Client: The target is the carrier domain of the hybrid PKS-NRPS synthetase pydA from Acremonium sp.: TQLTEAESELAQIWKDVLPQQLQEVHLIDGASDFFQVGGNSMLLIELRRLVASRLQVDIPLLRLFESSTLGAMAAVIQDLS

The starting antibody Fv is: VH: QVQLQESGPGLVKPSETLSLTCTVSGFSISDNNWHWVRQAPGKGLEWLGVILKSGSTYYNTPFTSRLTISVDTSKNQFSLKLSSVTAADTAVYYCARQFLTKFDHWGQGTLVTVSS VL: EIVLTQSPDFQSVTPKEKVTITCRASQSVGANLHWYQQKPDQSPKLLIKHASYLESGIPSRFSGSGSGTDFTLTINSLEAEDAATYYCQQASRESGTFGQGTKLEIK

The predicted pose of the binder on its target:
């Protein structure tokens, strides 16, 4: 499944945040859930920081918890950008 | 298929107003941020300003008194007006879409010459 | 105001050489720096986004690195079609600053 523009940008950030052992990045799609592919609360905080610095979108942490799939998270980023 | 296309007069007299329109297809004008960038012959790229999807505008400092950027959502277009032009305003003018801080789509550019 | 200074302004290069272009920001920009290629009589084209991520469709011989104030664009094995002017750009939602450009010509 082809990623949207926003999903593609976000997936690069997920790859930078997630543990190196998760080199199955080609399996990440819009339905992939950050917490099921190796993420946790500490890594979500880091994700928020990278999204703010690289994409200049500041997302409340609660919204990231509520929108934890790649697709849902990308939609929040696109809405706020 | 995304396209941005600049249009407007190629020749403008000194002291008059330069007016350009960028027609956008493939994106909704109201969902994106839109920039104007120019390039004098043989020179580098110069950022002019932006209109955000919120409607807010921001202009590069030298142009704040002369530049207006506006949107026409019904035509899916945004426009540039630059008043009181001189020969220094002769340039190729580009419109561009901003997505997550980067300019990922550009128009092909249009040359505007300011001459008597 | 953030100023981006590129080096060199001009470079004459031989095909298959490795080419390095630098961009220095007057203040830290984190990774919020992009690189564009502009061929003669064409509009700029996005090459590298967010300092180091290759835009879709761009050949892998292009790469970018750096963060903060010092950034590098590298062409690992130059091809004739890479003759162009290259610009770094720092942008926020409300602005867009370009370096002065680096022109590459083929020897």
């Amino acid at each position: 499944t082809q990623l949207t523009e926003a999903e593609s940008e976000l997936a690069q950030i997920w790859k930078d945040v997630l543990p190196q052992q998760l080199q199955e990045v080609h399996l990440i799609d819009g339905a992939s859930d950050f917490f099921q592919v190796g993420g946790n609360s500490m890594l979500l905080i880091e994700l928020r920081r990278l999204v703010a610095s690289r994409l200049q979108v500041d997302i409340p942490l609660l919204r990231l918890f509520e929108s934890s799939t790649l697709g849902a998270m990308a939609a929040v980023i696109q809405d706020l950008s | 298929q995304v396209q941005l296309q600049e249009s407007g007069p190629g020749l403008v007299k000194p002291s008059e107003t330069l007016s350009l329109t960028c027609t956008v297809s493939g994106f909704s004008i109201s969902d994106n941020n839109w920039h104007w960038v120019r390039q004098a012959p043989g020179k580098g790229l110069e950022w002019l300003g932006v209109i955000l999807k919120s409607g807010s505008t921001y202009y590069n400092t030298p142009f704040t008194s002369r530049l207006t950027i506006s949107v026409d959502t019904s035509k899916n277009q945004f426009s540039l007006k630059l008043s009181s032009v001189t020969a220094a305003d002769t340039a190729v003018y580009y419109c561009a879409r901003q997505f997550l801080t980067k300019f990922d789509h550009w128009g092909q550019g249009t040359l505007v010459t300011v001459s008597s | 105001e953030i100023v981006l200074t590129q080096s060199p302004d001009f470079q004459s290069v031989t095909p298959k050489e490795k080419v390095t272009i630098t961009c220095r920001a007057s203040q830290s920009v984190g990774a919020n720096l992009h690189w564009y290629q502009q061929k003669p009589d064409q509009s700029p084209k996005l090459l590298i986004k967010h300092a180091s991520y290759l835009e879709s469709g761009i050949p892998s011989r292009f790469s970018g690195s750096g963060s903060g104030t010092d950034f590098t664009l590298t062409i690992n094995s130059l091809e004739a079609e890479d003759a162009a002017t290259y610009y770094c750009q720092q942008a926020s939602r409300e602005s867009g600053t370009f370096g002065q450009g680096t022109k590459l010509e083929i020897k």

Consultant: All the structures and binding outcomes we discuss are computed predictions, and none has been measured.

Client: Numbering sequentially along each chain, what does heavy Asn33Asp with light His50Tyr do in the first round?

Consultant: Heavy Asn33 only grazes target Ser81, but light His50 hydrogen-bonds to target Glu9 and the Arg54 backbone, and rests against Arg54 and Leu55. The pair ranks far worse than the start, which remains the baseline. No reliable binding arrangement emerges. Losing the histidine's bonds is a plausible cause, though neither substitution is isolated.

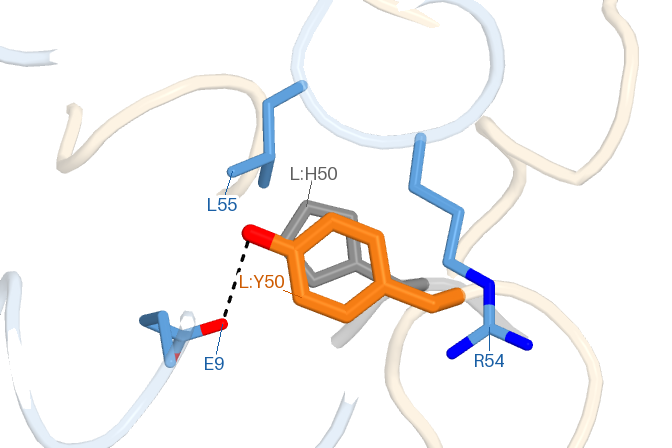
Light His50Tyr, with the old side chain in gray, the new one in orange, and target Glu9, Arg54 and Leu55 in blue. Only one of the repeated predictions is pictured each time, with dashes for its possible hydrogen bonds; some don't hold up in repeat predictions, and the text doesn't count them.

Client: What about heavy Arg97Tyr/His105Trp with light Tyr53Trp?

Consultant: Heavy Arg97 forms a salt bridge with target Glu5, which heavy His105 just brushes. Light Tyr53 lies against target Gln12 and Arg54 and hydrogen-bonds to Asp16 and Arg54. This ranks far worse, and the antibody cannot be placed with confidence. Removing the arginine's charge or the tyrosine's hydroxyl could be responsible.

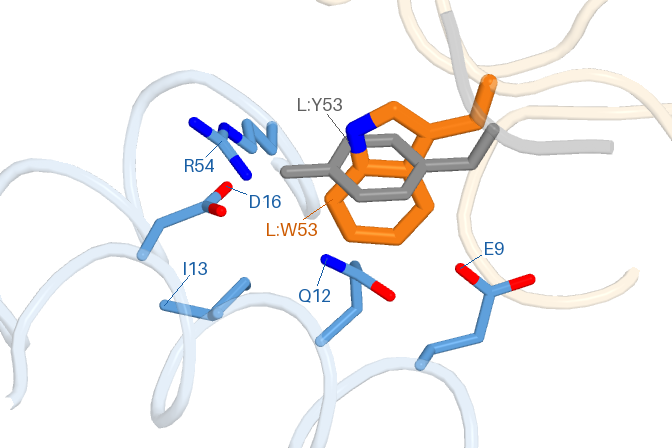
Light Tyr53Trp beside target Gln12, Asp16 and Arg54.

Client: And heavy Phe27Met/His105Trp with light Ala91Leu?

Consultant: Both heavy residues have marginal contact with target Glu5, as light Ala91 does with target Gln56. Again the design ranks far worse, with no dependable complex to inspect. Heavy His105Trp is shared with the previous round, which makes it a suspect but proves nothing.

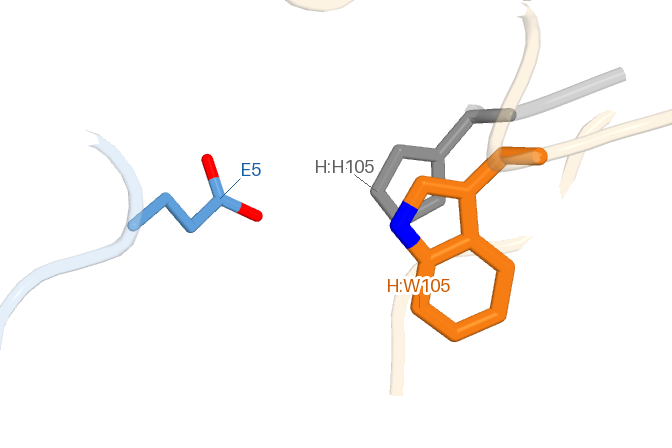
Heavy His105Trp near target Glu5.

Client: How does light Ala91His fare alone?

Consultant: The alanine hardly reaches target Gln56. Histidine here ranks far worse than the baseline and leaves the binding mode uncertain. So faint an original contact doesn't explain the drop.

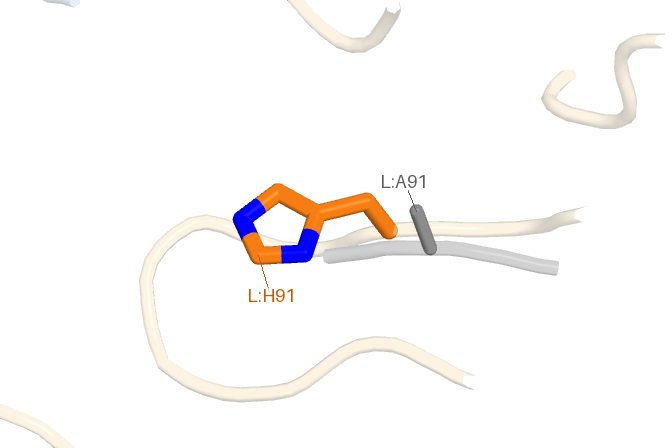
Light Ala91His, with no target residue close enough to draw.

Client: What happens with light Glu94Tyr?

Consultant: This glutamate, in CDR-L3, has no consistent contact with the target. The substitution ranks better and becomes the baseline. Tyrosine makes no lasting contact either, so the effect may be indirect, perhaps through loop shape or less negative charge facing a site rich in acidic residues.

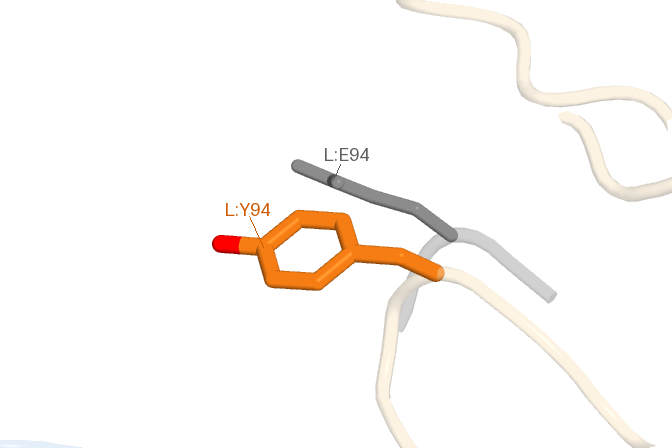
Light Glu94Tyr, with no target residue in drawing range.

Client: Next is heavy Lys102Arg with light Asn32Asp.

Consultant: Heavy Lys102 lies against target Glu9 and forms a salt bridge with it, while light Asn32 skims target Ser53, Arg54 and Gln56. The result ranks far worse and is dropped. No trustworthy placement is found. Arginine keeps the charge but may fit differently, and aspartate adds a negative charge, so either could be at fault.

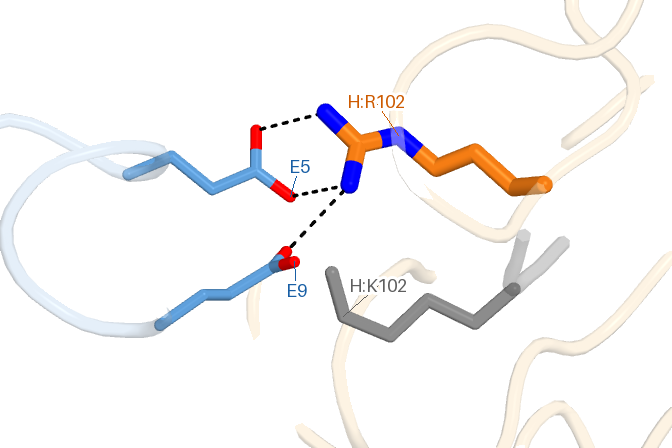
Heavy Lys102Arg with target Glu5 and Glu9.

Client: What of heavy Leu100Phe with light Ala31Glu?

Consultant: Heavy Leu100, in CDR-H3, sits against target Glu9 and Leu55, whereas light Ala31 has no regular partner. This pair ranks better, and both are carried forward.

Heavy Phe100 keeps the leucine's contacts and extends to target Val57, Ile77, Gln78 and Ser81. Light Glu31 forms a salt bridge with target Arg54. Nearby, heavy Phe99 gains contact with target Glu9, and heavy Thr101 loses contact with target Leu55. The larger ring probably fills a hydrophobic patch more completely, though the new charge pair may also contribute.

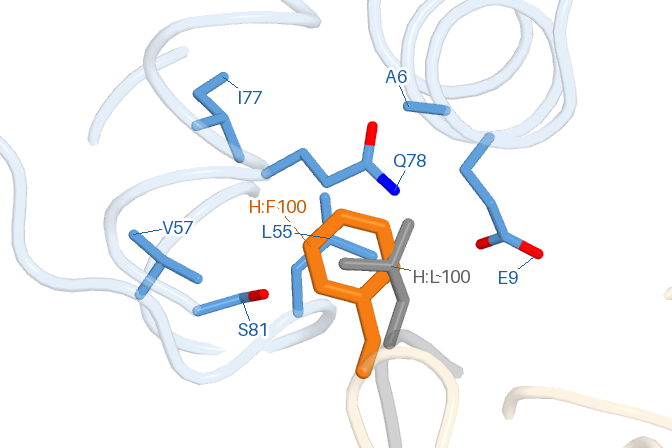
Heavy Leu100Phe among target Glu9, Leu55, Val57, Ile77, Gln78 and Ser81.

Client: Then heavy Phe27Tyr/Asn33Asp/Phe100Ile?

Consultant: Heavy Phe27 and Asn33 lightly touch target Glu5 and Ser81, respectively, and heavy Phe100 covers the patch just described. The combination ranks far worse, with no settled docking. Branched isoleucine may lack the ring's reach, but heavy Asn33Asp was also in the first round and could share the blame.

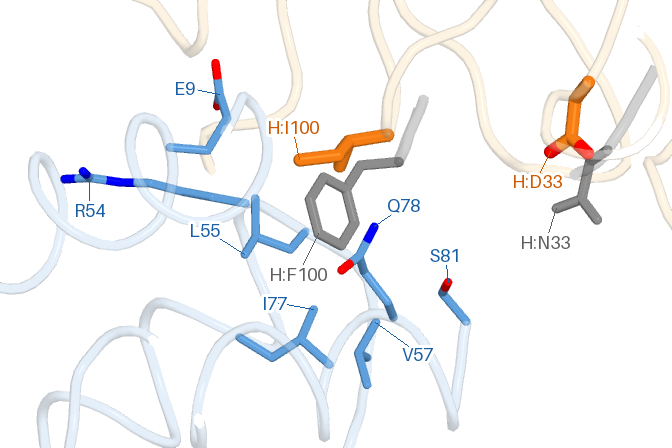
Heavy Asn33Asp/Phe100Ile with target residues including Leu55, Val57, Ile77 and Ser81.

Client: And heavy Phe100His by itself?

Consultant: It replaces the ring lying on target Leu55, Val57, Ile77 and their neighbors. On its own, it ranks far worse, so phenylalanine stays. The modelled complex is too uncertain to read. Histidine is aromatic but smaller and more polar, which suggests that this spot needs hydrophobic surface.

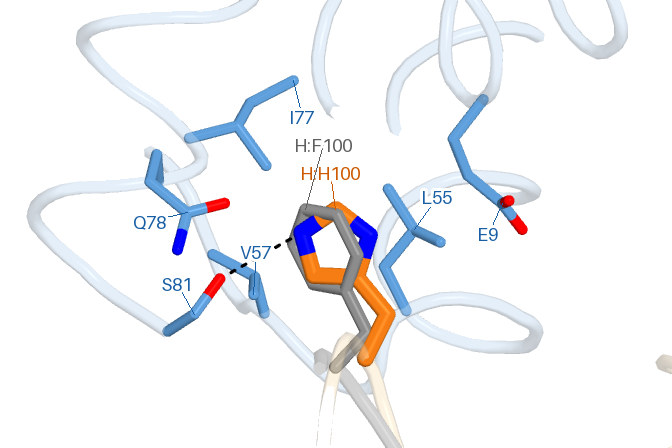
Heavy Phe100His facing target Glu9, Leu55, Val57, Ile77, Gln78 and Ser81.

Client: How about heavy Lys53His/Phe100Lys/Thr101Tyr?

Consultant: Heavy Lys53, in CDR-H2, hydrogen-bonds to the backbone of target Gln78 and Ser81. Heavy Phe100 occupies the hydrophobic patch, and heavy Thr101 leans on target Gln56. Changing all three ranks far worse and yields no credible arrangement. A charge on that patch is probably costly, although the other substitutions may hurt too.

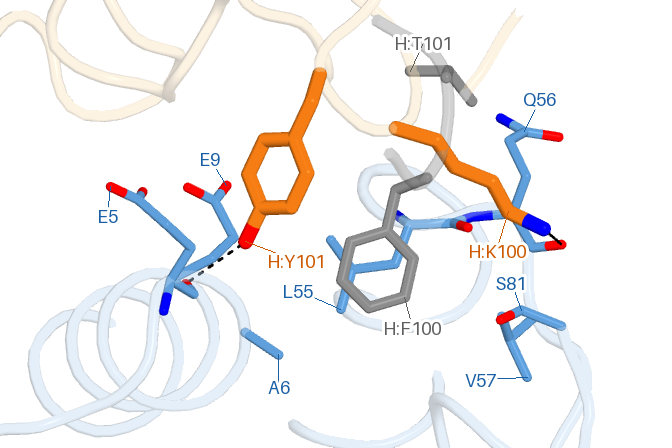
Heavy Phe100Lys/Thr101Tyr near target Glu9, Leu55, Gln56 and Val57.

Client: What does heavy Asp104Pro with light Ala91His/Gly96Thr do?

Consultant: Heavy Asp104 holds its negative charge close to target Glu5, and neither light residue steadily engages the target in this baseline. Together they rank better, and all three enter the baseline.

Heavy Pro104 and light Thr96 make no persistent target contact. Light His91 and Arg93 each gain a backbone hydrogen bond with target Gln56, and light Asn32 settles against target Arg54. Relief of charge repulsion is a likely contributor. Light Ala91His ranked far worse alone in the starting design, so its effect apparently depends on the surrounding sequence.

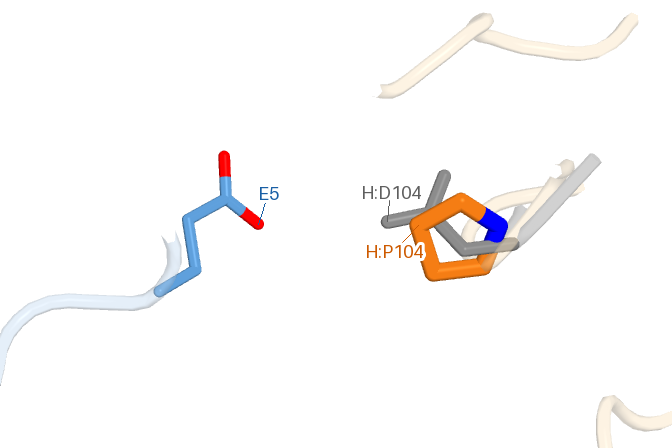
Heavy Asp104Pro near target Glu5.

Client: And heavy Leu52Tyr/Lys102Tyr?

Consultant: Heavy Leu52 has no stable target contact, and heavy Lys102 has its salt bridge to target Glu9. The design ranks about the same, so the baseline stands. Heavy Tyr52 finds no partner, while heavy Tyr102 hydrogen-bonds to target Glu9 and lies against it. Light His50 also closes against that glutamate. These contacts may roughly compensate for the lost salt bridge.

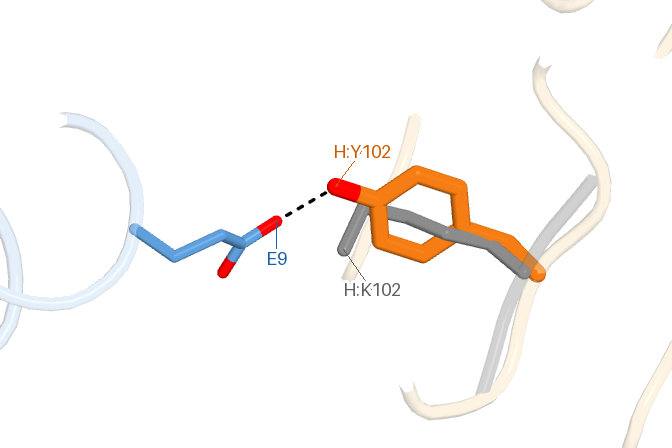
Heavy Lys102Tyr beside target Glu9.

Client: What if the pair is heavy Gln98Leu/Lys102Tyr?

Consultant: Heavy Gln98 has no regular contact with the target, and the same bridge to target Glu9 is given up. This version ranks better and becomes the baseline.

Heavy Tyr102 again bonds to and rests on target Glu9, while heavy Leu98 stays unengaged. Target Arg54 gains packing from light Tyr53 but loses that from light Asn32, along with its salt bridge to light Glu31. Comparison with the previous round suggests that heavy Leu98 helps indirectly, perhaps by shaping CDR-H3, or that heavy Tyr52 was cancelling a gain.

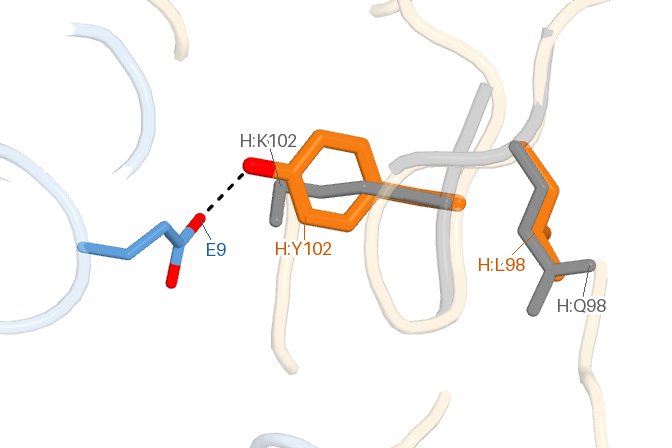
Heavy Gln98Leu/Lys102Tyr with target Glu9.

Client: How does heavy Leu52Lys/Tyr102Thr with light Tyr53Thr compare?

Consultant: Heavy Leu52 still lacks a partner, and heavy Tyr102 holds target Glu9. Light Tyr53 lies along target Gln12 and Arg54 and hydrogen-bonds to Asp16. The set ranks worse and is not kept.

None of the new side chains keeps hold of the target. Light His91 loses its bond to target Gln56, although heavy Thr101 regains target Leu55. Threonine has a hydroxyl but is probably too short to stand in for these tyrosines.

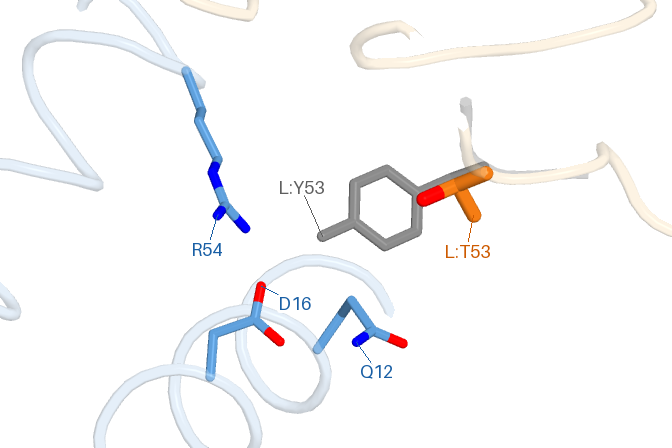
Light Tyr53Thr opposite target Gln12, Asp16 and Arg54.

Client: And heavy Leu52Asp with light Tyr53Thr/Ser95Leu?

Consultant: Of these, only light Tyr53 consistently meets the target, at Gln12, Asp16 and Arg54. This too ranks worse, leaving the baseline unchanged. The replacements make no lasting contacts, though heavy Lys53 gains a hydrogen bond to target Ser81 and light Glu31 recovers its bridge to target Arg54. Both rounds containing light Tyr53Thr lose ground, which points to that tyrosine without isolating it.

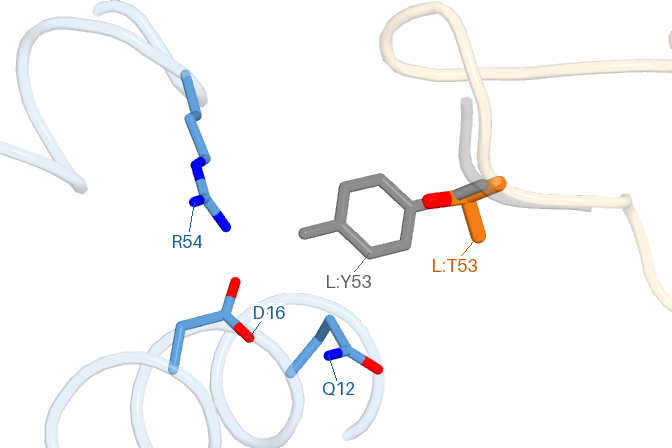
Light Tyr53Thr with target Gln12, Asp16 and Arg54.

Client: Which design is best overall?

Consultant: The one carrying heavy Gln98Leu/Leu100Phe/Lys102Tyr/Asp104Pro and light Ala31Glu/Ala91His/Glu94Tyr/Gly96Thr. It ranks far better than the start, and its interface is predicted with confidence: VH: QVQLQESGPGLVKPSETLSLTCTVSGFSISDNNWHWVRQAPGKGLEWLGVILKSGSTYYNTPFTSRLTISVDTSKNQFSLKLSSVTAADTAVYYCARLFFTYFPHWGQGTLVTVSS VL: EIVLTQSPDFQSVTPKEKVTITCRASQSVGENLHWYQQKPDQSPKLLIKHASYLESGIPSRFSGSGSGTDFTLTINSLEAEDAATYYCQQHSRYSTTFGQGTKLEIK

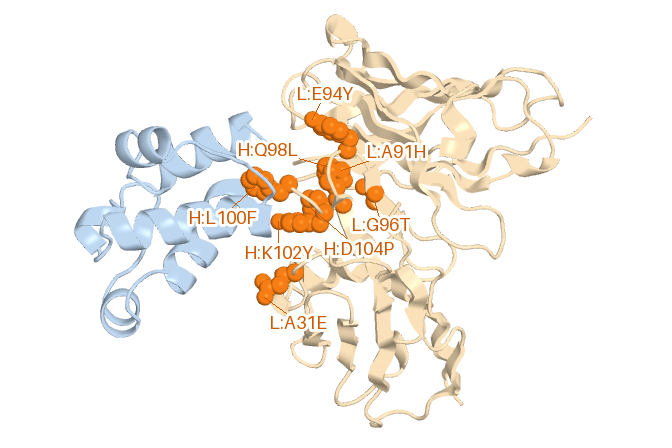
The whole final complex, with the target pale blue, the binder pale orange and side chains that differ from the start as orange spheres.

Client: So what does this target want from a binder?

Consultant: The predictions favor a hydrophobic center surrounded by polar partners. At the center, heavy Phe100 covers target Leu55, Val57 and Ile77, while heavy Phe99 lies across target Glu5, Ala6 and Glu9.

The target's acidic residues suit positive charges and hydrogen-bond donors. Heavy Arg97 pairs with target Glu5, and light Lys49, light His50 and heavy Tyr102 gather around target Glu9. Light Tyr53 offers a hydroxyl to target Asp16 and a ring to target Gln12 and Arg54. Elsewhere, heavy Lys53 bonds to the backbone of target Gln78, Asp79 and Ser81, and heavy Thr101 and light His91 meet target Gln56.

The predictions argue against polar residues at heavy 100. More tentatively, since those substitutions come in groups, they disfavor replacing light His50 or Tyr53, and aspartate at heavy 33 or 104. They also favor judging substitutions in context: light Tyr94 helps without a steady target contact, and light His91 fares well only alongside other changes.